Scientist: The target is a 2'-5' RNA ligase family protein from Micromonosporaceae: MGIDEGESWPSCSTRRPRRSTATYQEALRPFPGLDLIPPTWLHLTMQGIGFLDDLSDDRVAELDRAIRQKLAQTPTPVVTFHRPVVRPEAIYLPALPSEPVAAVRNAVRAVIGDVLGPDSVELAPEHVQGYRPHVSIAYSNTAQPAEPIAAALAQVEAAPVKVALHQVALLEFHRDNRMYEWTRSEQVRIGY

The starting design is a 63-residue minibinder: VRAVMLAAPLPDLDSDDYDYSDDDFGGMSVEELDRRAEEEYPFPLPDPFSLAYAERSGTPAFP

The predicted pose of the binder on its target:
């Protein structure tokens, strides 16, 4: 039955200020040196795969099939997106703990190695600090002090957001507008 | 420059479908999560693909 079934006192209000990305981005809006990332382009990257100039359509289709098969057998990751971190290049929400998402990434890296070969640039060793899953909410376009930005974010009343990532996507993307935007998205299920 | 990645689009990160509870962070307080986020994410290091894309396109690397 509809909304009124069992709902009593303000349990469903989406207007409460405990929301994460929209509330954080409203706090960032006064800062002119930030390019806010619209909800349409918000994402958590797991693995770069390759450039379309270097990959035939048949290779992309082969990767799609192999990734789908592998991720159907990979546990659904559960992560919590935490409060924004302010860095020179970007403002982003860390995804913690990182290990469940890293497991998906490693499964995909194995498929890339099988299809494209072990020397693919996408499989180059990561820095010693490793993979840091996150969602960027703004990119910096001008040098400016971090302290006022961090102070504005600190006043936001928002709870961390726990998410089960049941699906990901193969995204054909570009960065022509100084952020990741995609023109094709092929949904891929994670888990069983 | 056009490329392919595997990623999770999150356009509805603020939706009611997500759990906003503070209770289930592996037994850690919000303060402990804040401390770990700062320690584990000191400066973003560009991943190899982001660097390769920046070089090929002539654009900055984005985290």

How does it sit?

Colleague: Its opening strand pairs with target strands around Met46 and Leu171. A long loop and a helix wrap past target Lys162 and His82, a second helix covers target Phe51, and the tail reaches target Tyr139. Both the structures and the binding changes are computed predictions, not measurements.

Scientist: What is the expected effect of alanine 7 to isoleucine with valine 30 to arginine?

Colleague: Essentially none is expected, so the starting design remains the parent, the best design so far. Ile7 adds packing on target Thr45, Leu171 and Trp182, but binder Pro9 loses Trp182. Arg30 forms a salt bridge with target Glu7 while approaching the like-charged target Arg16. Gains and costs may cancel.

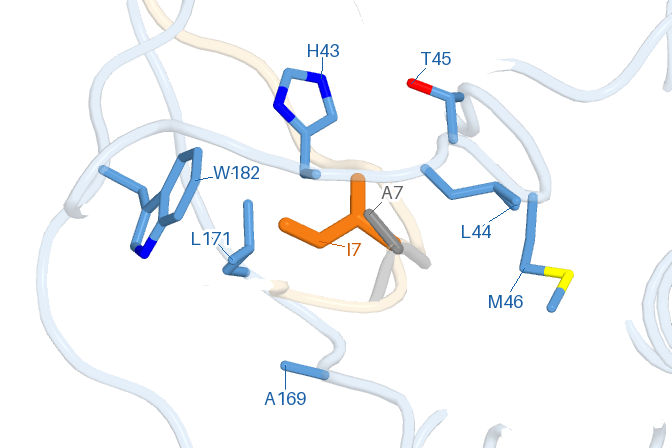
Alanine 7 to isoleucine, with the old side chain gray, the new one orange and target residues, including His43 and Trp182, blue. Each close-up shows one of several predicted models, with close polar atoms joined by dashes; the text counts only contacts that most of the models share.

Scientist: After methionine 5 to glutamate and tyrosine 18 to isoleucine, how well does it bind?

Colleague: Probably about as well as before, and neither is kept. Glu5 preserves the strand pairing and hydrogen bonds to target Thr45 and Tyr180, which may compensate for enclosing a charge. Ile18 largely gives up the tyrosine's packing on target Val161 and Val163.

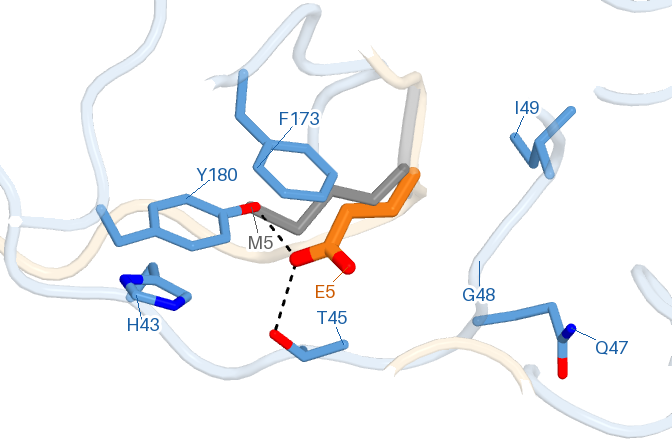
Methionine 5 to glutamate, beside target Thr45, Phe173 and Tyr180.

Scientist: Would proline 9 to isoleucine with glycine 26 to asparagine hurt binding?

Colleague: No, it is predicted to help, and both enter the parent. Ile9 keeps target Ala169 and Trp182 and adds Leu171, a hydrophobic patch suited to a branched side chain. Where glycine had no lasting contact, Asn26 hydrogen bonds to target Val78 and Thr80. Either replacement could be responsible.

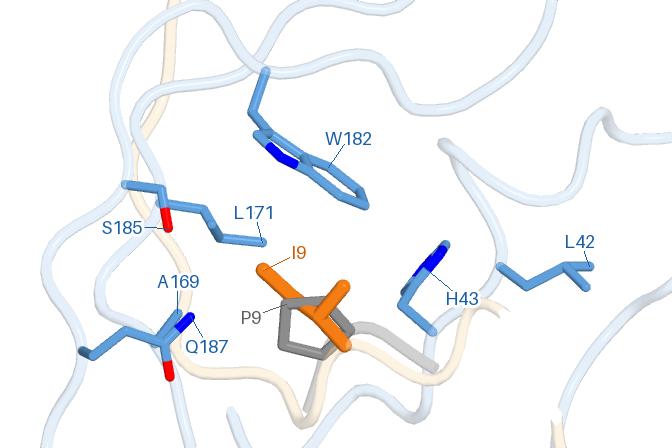
Proline 9 to isoleucine, beside target Ala169, Leu171 and Trp182.

Scientist: Is a variant with leucine 10 to phenylalanine and methionine 28 to phenylalanine likely to gain or lose affinity?

Colleague: Likely to lose it, so the parent stays. Phe10 reaches target His43 and Val135 but drops the backbone hydrogen bond to Leu42. Phe28 keeps target Pro97 and loses Leu96. Rigid rings may fit these spots less comfortably.

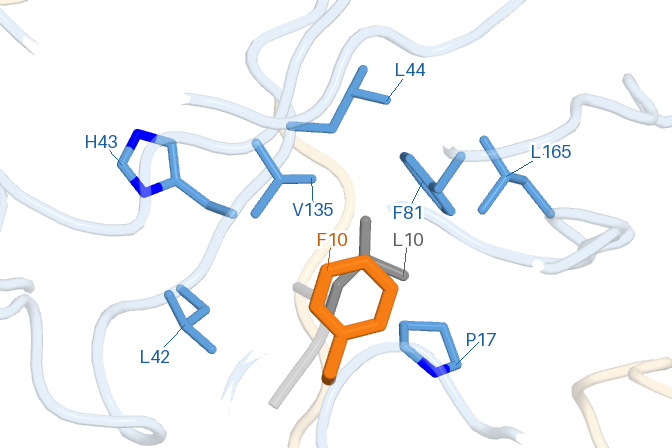
Leucine 10 to phenylalanine, among target Leu42, His43 and Phe81.

Scientist: What happens with tyrosine 53 to glutamine and proline 63 to serine?

Colleague: Binding probably deteriorates sharply, and both are dropped. Tyr53 lies against target Phe51, Phe173, His174 and Arg175, while Pro63 holds the tail at target Ala90, Ser136 and Tyr139. Neither polar replacement maintains a contact, suggesting that two anchors go at once.

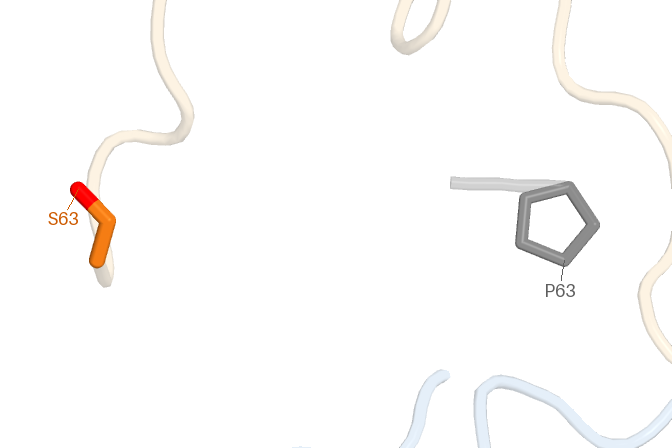
Proline 63 to serine, with the old binder overlaid on the new pose and no target residue near enough to draw.

Scientist: What should I expect from leucine 6 to glutamate with proline 48 to tyrosine?

Colleague: Greatly diminished binding is expected, so the parent stands. Leu6 nestles among target Ile67, Val108, Val168 and Leu170. Glu6 instead sits by target Thr45 and pairs with Leu171, Tyr48 moves from target Ala124 to Gln144 and Pro145, and the pose shifts. The strand plausibly slips to keep a charge out of the hydrophobic pocket.

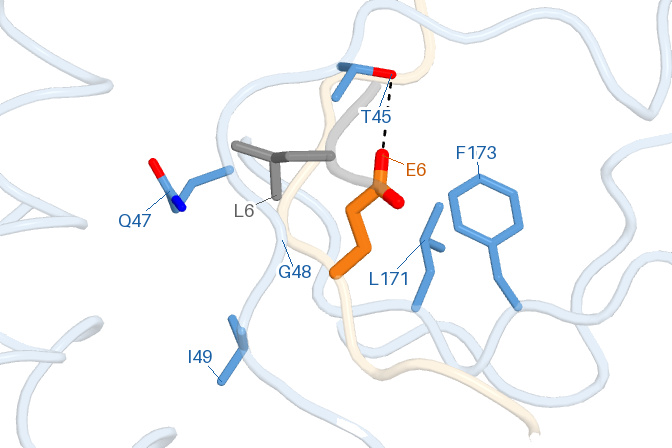
Leucine 6 to glutamate near target Thr45 and Leu171, with the old binder overlaid on the new pose.

Scientist: How well does it bind after leucine 10 to tyrosine and proline 11 to phenylalanine?

Colleague: Probably about as well as the parent, which stays. Tyr10 leaves target Leu42 and Phe81 and hydrogen bonds to Ser185. Phe11 settles on target His43, Val135 and Leu165, whereas proline made little contact. The loop seems to exchange one grip for another.

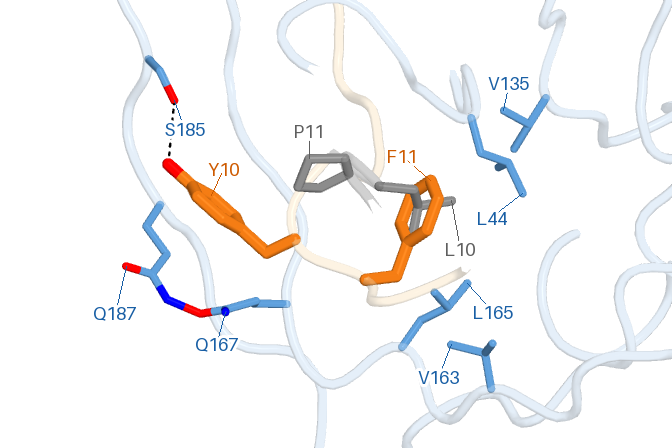
Leucine 10 to tyrosine and proline 11 to phenylalanine near target Val135, Leu165 and Ser185, with the old binder overlaid on the new pose.

Scientist: Would alanine 3 to glycine with phenylalanine 25 to glutamate hurt?

Colleague: Yes, it's predicted to hurt, and neither is kept. Gly3 retains the backbone bond to target Phe173 but has no methyl to rest against that ring or target Phe51. Glu25 abandons the phenylalanine's contacts with target Thr80 and Pro160. Either loss of nonpolar packing could matter.

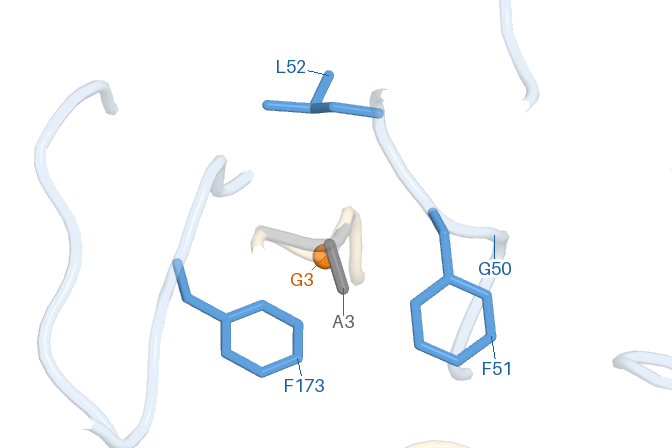
Alanine 3 to glycine, beside target Phe51 and Phe173.

Scientist: Does affinity rise or fall with phenylalanine 43 to arginine and arginine 56 to glutamate?

Colleague: It likely falls a long way, so both are discarded. Position 43 only grazes target Arg87 either way. Glu56 loses the arginine's packing on target Phe51 and its salt bridge to Asp54. Reversing the charge near that aspartate is a plausible cause, though this variant doesn't isolate it.

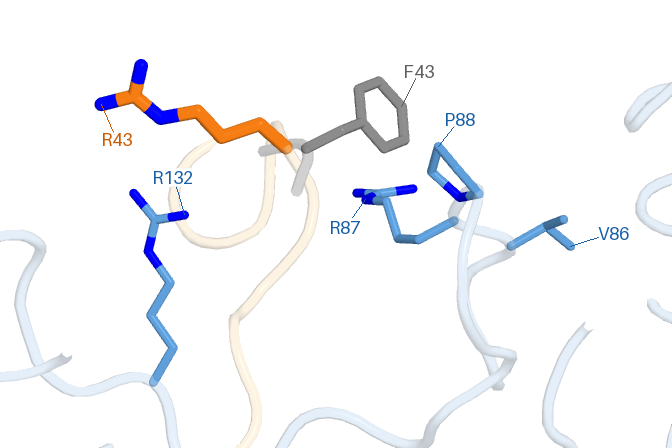
Phenylalanine 43 to arginine, near target Arg87, Pro88 and Arg132.

Scientist: What happens when the binder carries methionine 28 to glutamine and alanine 52 to serine?

Colleague: Binding probably deteriorates, leaving the parent unchanged. Gln28 lets go of target Leu96 and Pro97, a nonpolar surface that may prefer methionine. Ser52 still touches target Phe51, as alanine does.

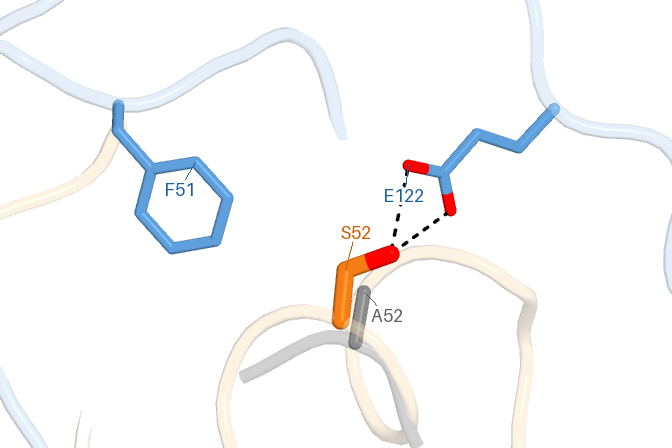
Alanine 52 to serine, beside target Phe51 and Glu122.

Scientist: What is the expected effect of tyrosine 20 to proline with arginine 56 to tryptophan?

Colleague: They are expected to diminish binding, and neither carries forward. Pro20 loses packing on target Ala159 and a backbone hydrogen bond to target Arg16. Trp56 rests on target Arg178 instead of Phe51 and, being neutral, cannot replace the salt bridge to Asp54.

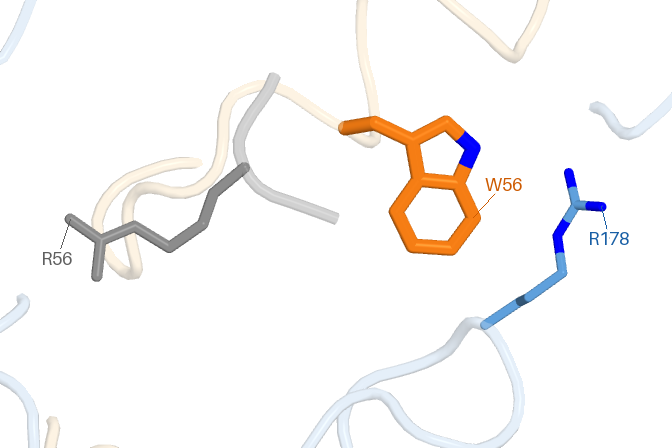
Arginine 56 to tryptophan near target Arg178, with the old binder overlaid on the new pose.

Scientist: After proline 11 to alanine and proline 46 to lysine, how well does it bind?

Colleague: Probably better than before, and this becomes the parent. Ala11, like proline, only brushes target Pro39 and Leu42, while Lys46 gains a glancing contact with target His127. These contacts don't explain the gain, although removing prolines may let the loops relax.

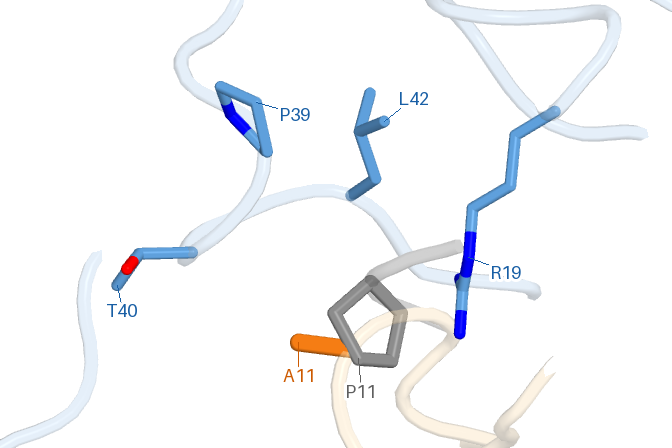
Proline 11 to alanine, near target Pro39 and Leu42.

Scientist: Would alanine 3 to isoleucine with phenylalanine 62 to methionine hurt?

Colleague: Yes, it's predicted to hurt badly, so both are dropped. Ile3 keeps its backbone bond to target Phe173 but no longer packs against it, and binder Phe49 loses that ring too, perhaps through crowding. Met62 retains target Tyr139, Arg175 and Arg178 but loses a backbone hydrogen bond to Tyr180.

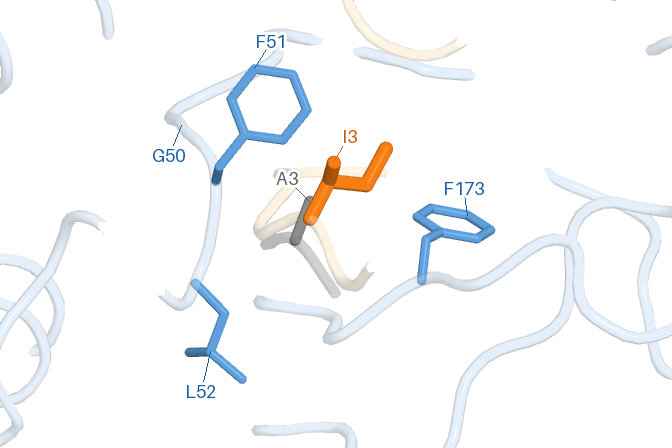
Alanine 3 to isoleucine, beside target Phe51 and Phe173.

Scientist: How do you assess phenylalanine 25 to valine with lysine 46 to histidine?

Colleague: Likely to lose affinity, so the parent stays. The shorter Val25 touches target Thr80 but no longer reaches Pro160, and neighbouring binder Asn26 loses a hydrogen bond to the Thr80 backbone. His46 gives up the faint contact with target His127.

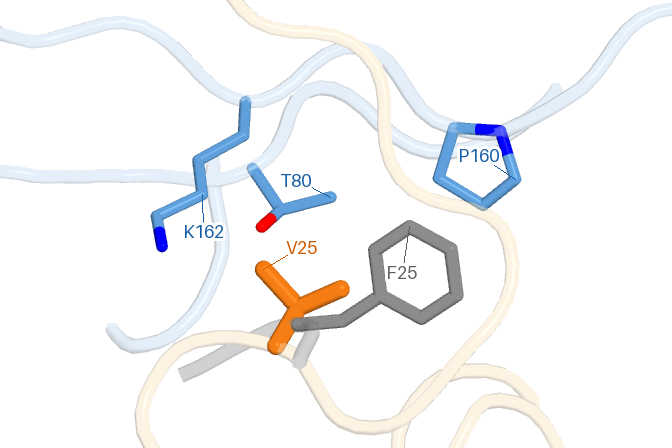
Phenylalanine 25 to valine, beside target Thr80, Pro160 and Lys162.

Scientist: What happens with aspartate 17 to glutamate and alanine 61 to glutamine?

Colleague: Binding probably stays level, and neither is adopted. Asp17 only skims target Lys162 through Ala164, and Glu17 has no stable partner. Position 61 hardly meets target Arg175 in either form. Binder Asp19 and Asp34 lose salt bridges, apparently at little cost.

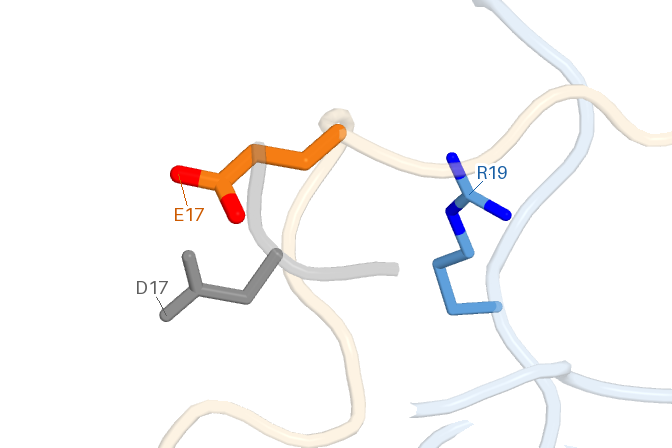
Aspartate 17 to glutamate near target Arg19, with the old binder overlaid on the new pose.

Scientist: What is expected of proline 44 to valine with alanine 52 to arginine?

Colleague: They are expected to enhance binding, and both are kept. Where the parent's proline has no lasting contact, the Val44 backbone hydrogen bonds to target Gln129, as does that of binder Lys46. Arg52 keeps target Phe51 and is long enough to hydrogen bond to the backbone of target Val121. Either replacement may contribute.

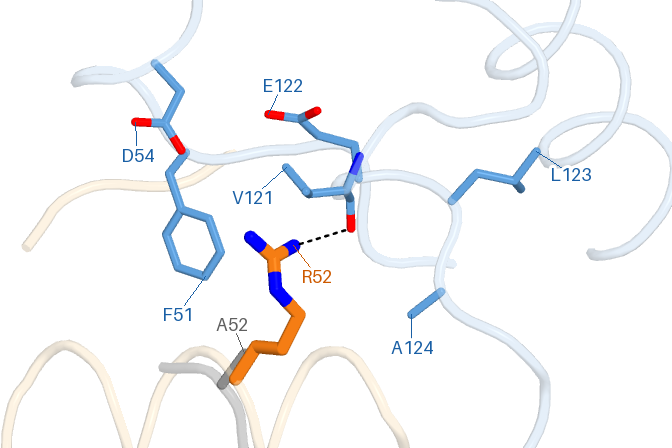
Alanine 52 to arginine, near target Phe51, Asp54 and Val121.

Scientist: Which design is best overall?

Colleague: That one, predicted to bind far better than the start, with a confidently modelled interface. It carries Ile9, Ala11, Asn26, Val44, Lys46 and Arg52: VRAVMLAAILADLDSDDYDYSDDDFNGMSVEELDRRAEEEYPFVLKDPFSLRYAERSGTPAFP

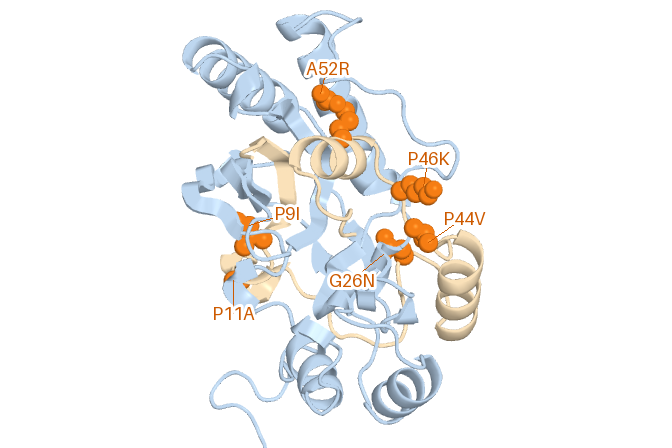
The final complex, with the target pale blue, the binder pale orange and side chains that differ from the start as orange spheres.

Scientist: What does this target want from a binder?

Colleague: The predictions favor a paired strand with small Ala3, buried hydrophobic Leu6 and branched Ile9. Along the binder's loop, they favor nonpolar Phe25 and Met28 beside hydrogen-bonding Asn26. Around target Phe51, they favor aromatic Phe49 and Tyr53 with long, positive Arg52 and Arg56, while Phe62 and Pro63 hold the tail. Variants replacing binder prolines 11, 44 and 46 also fare better.

They disfavor charge at binder position 6, an acid at 56, glycine or bulk at 3, and polar replacements that surrender packing at 25, 28, 53 or 63. Because the replacements come in pairs, each single-position preference remains an inference.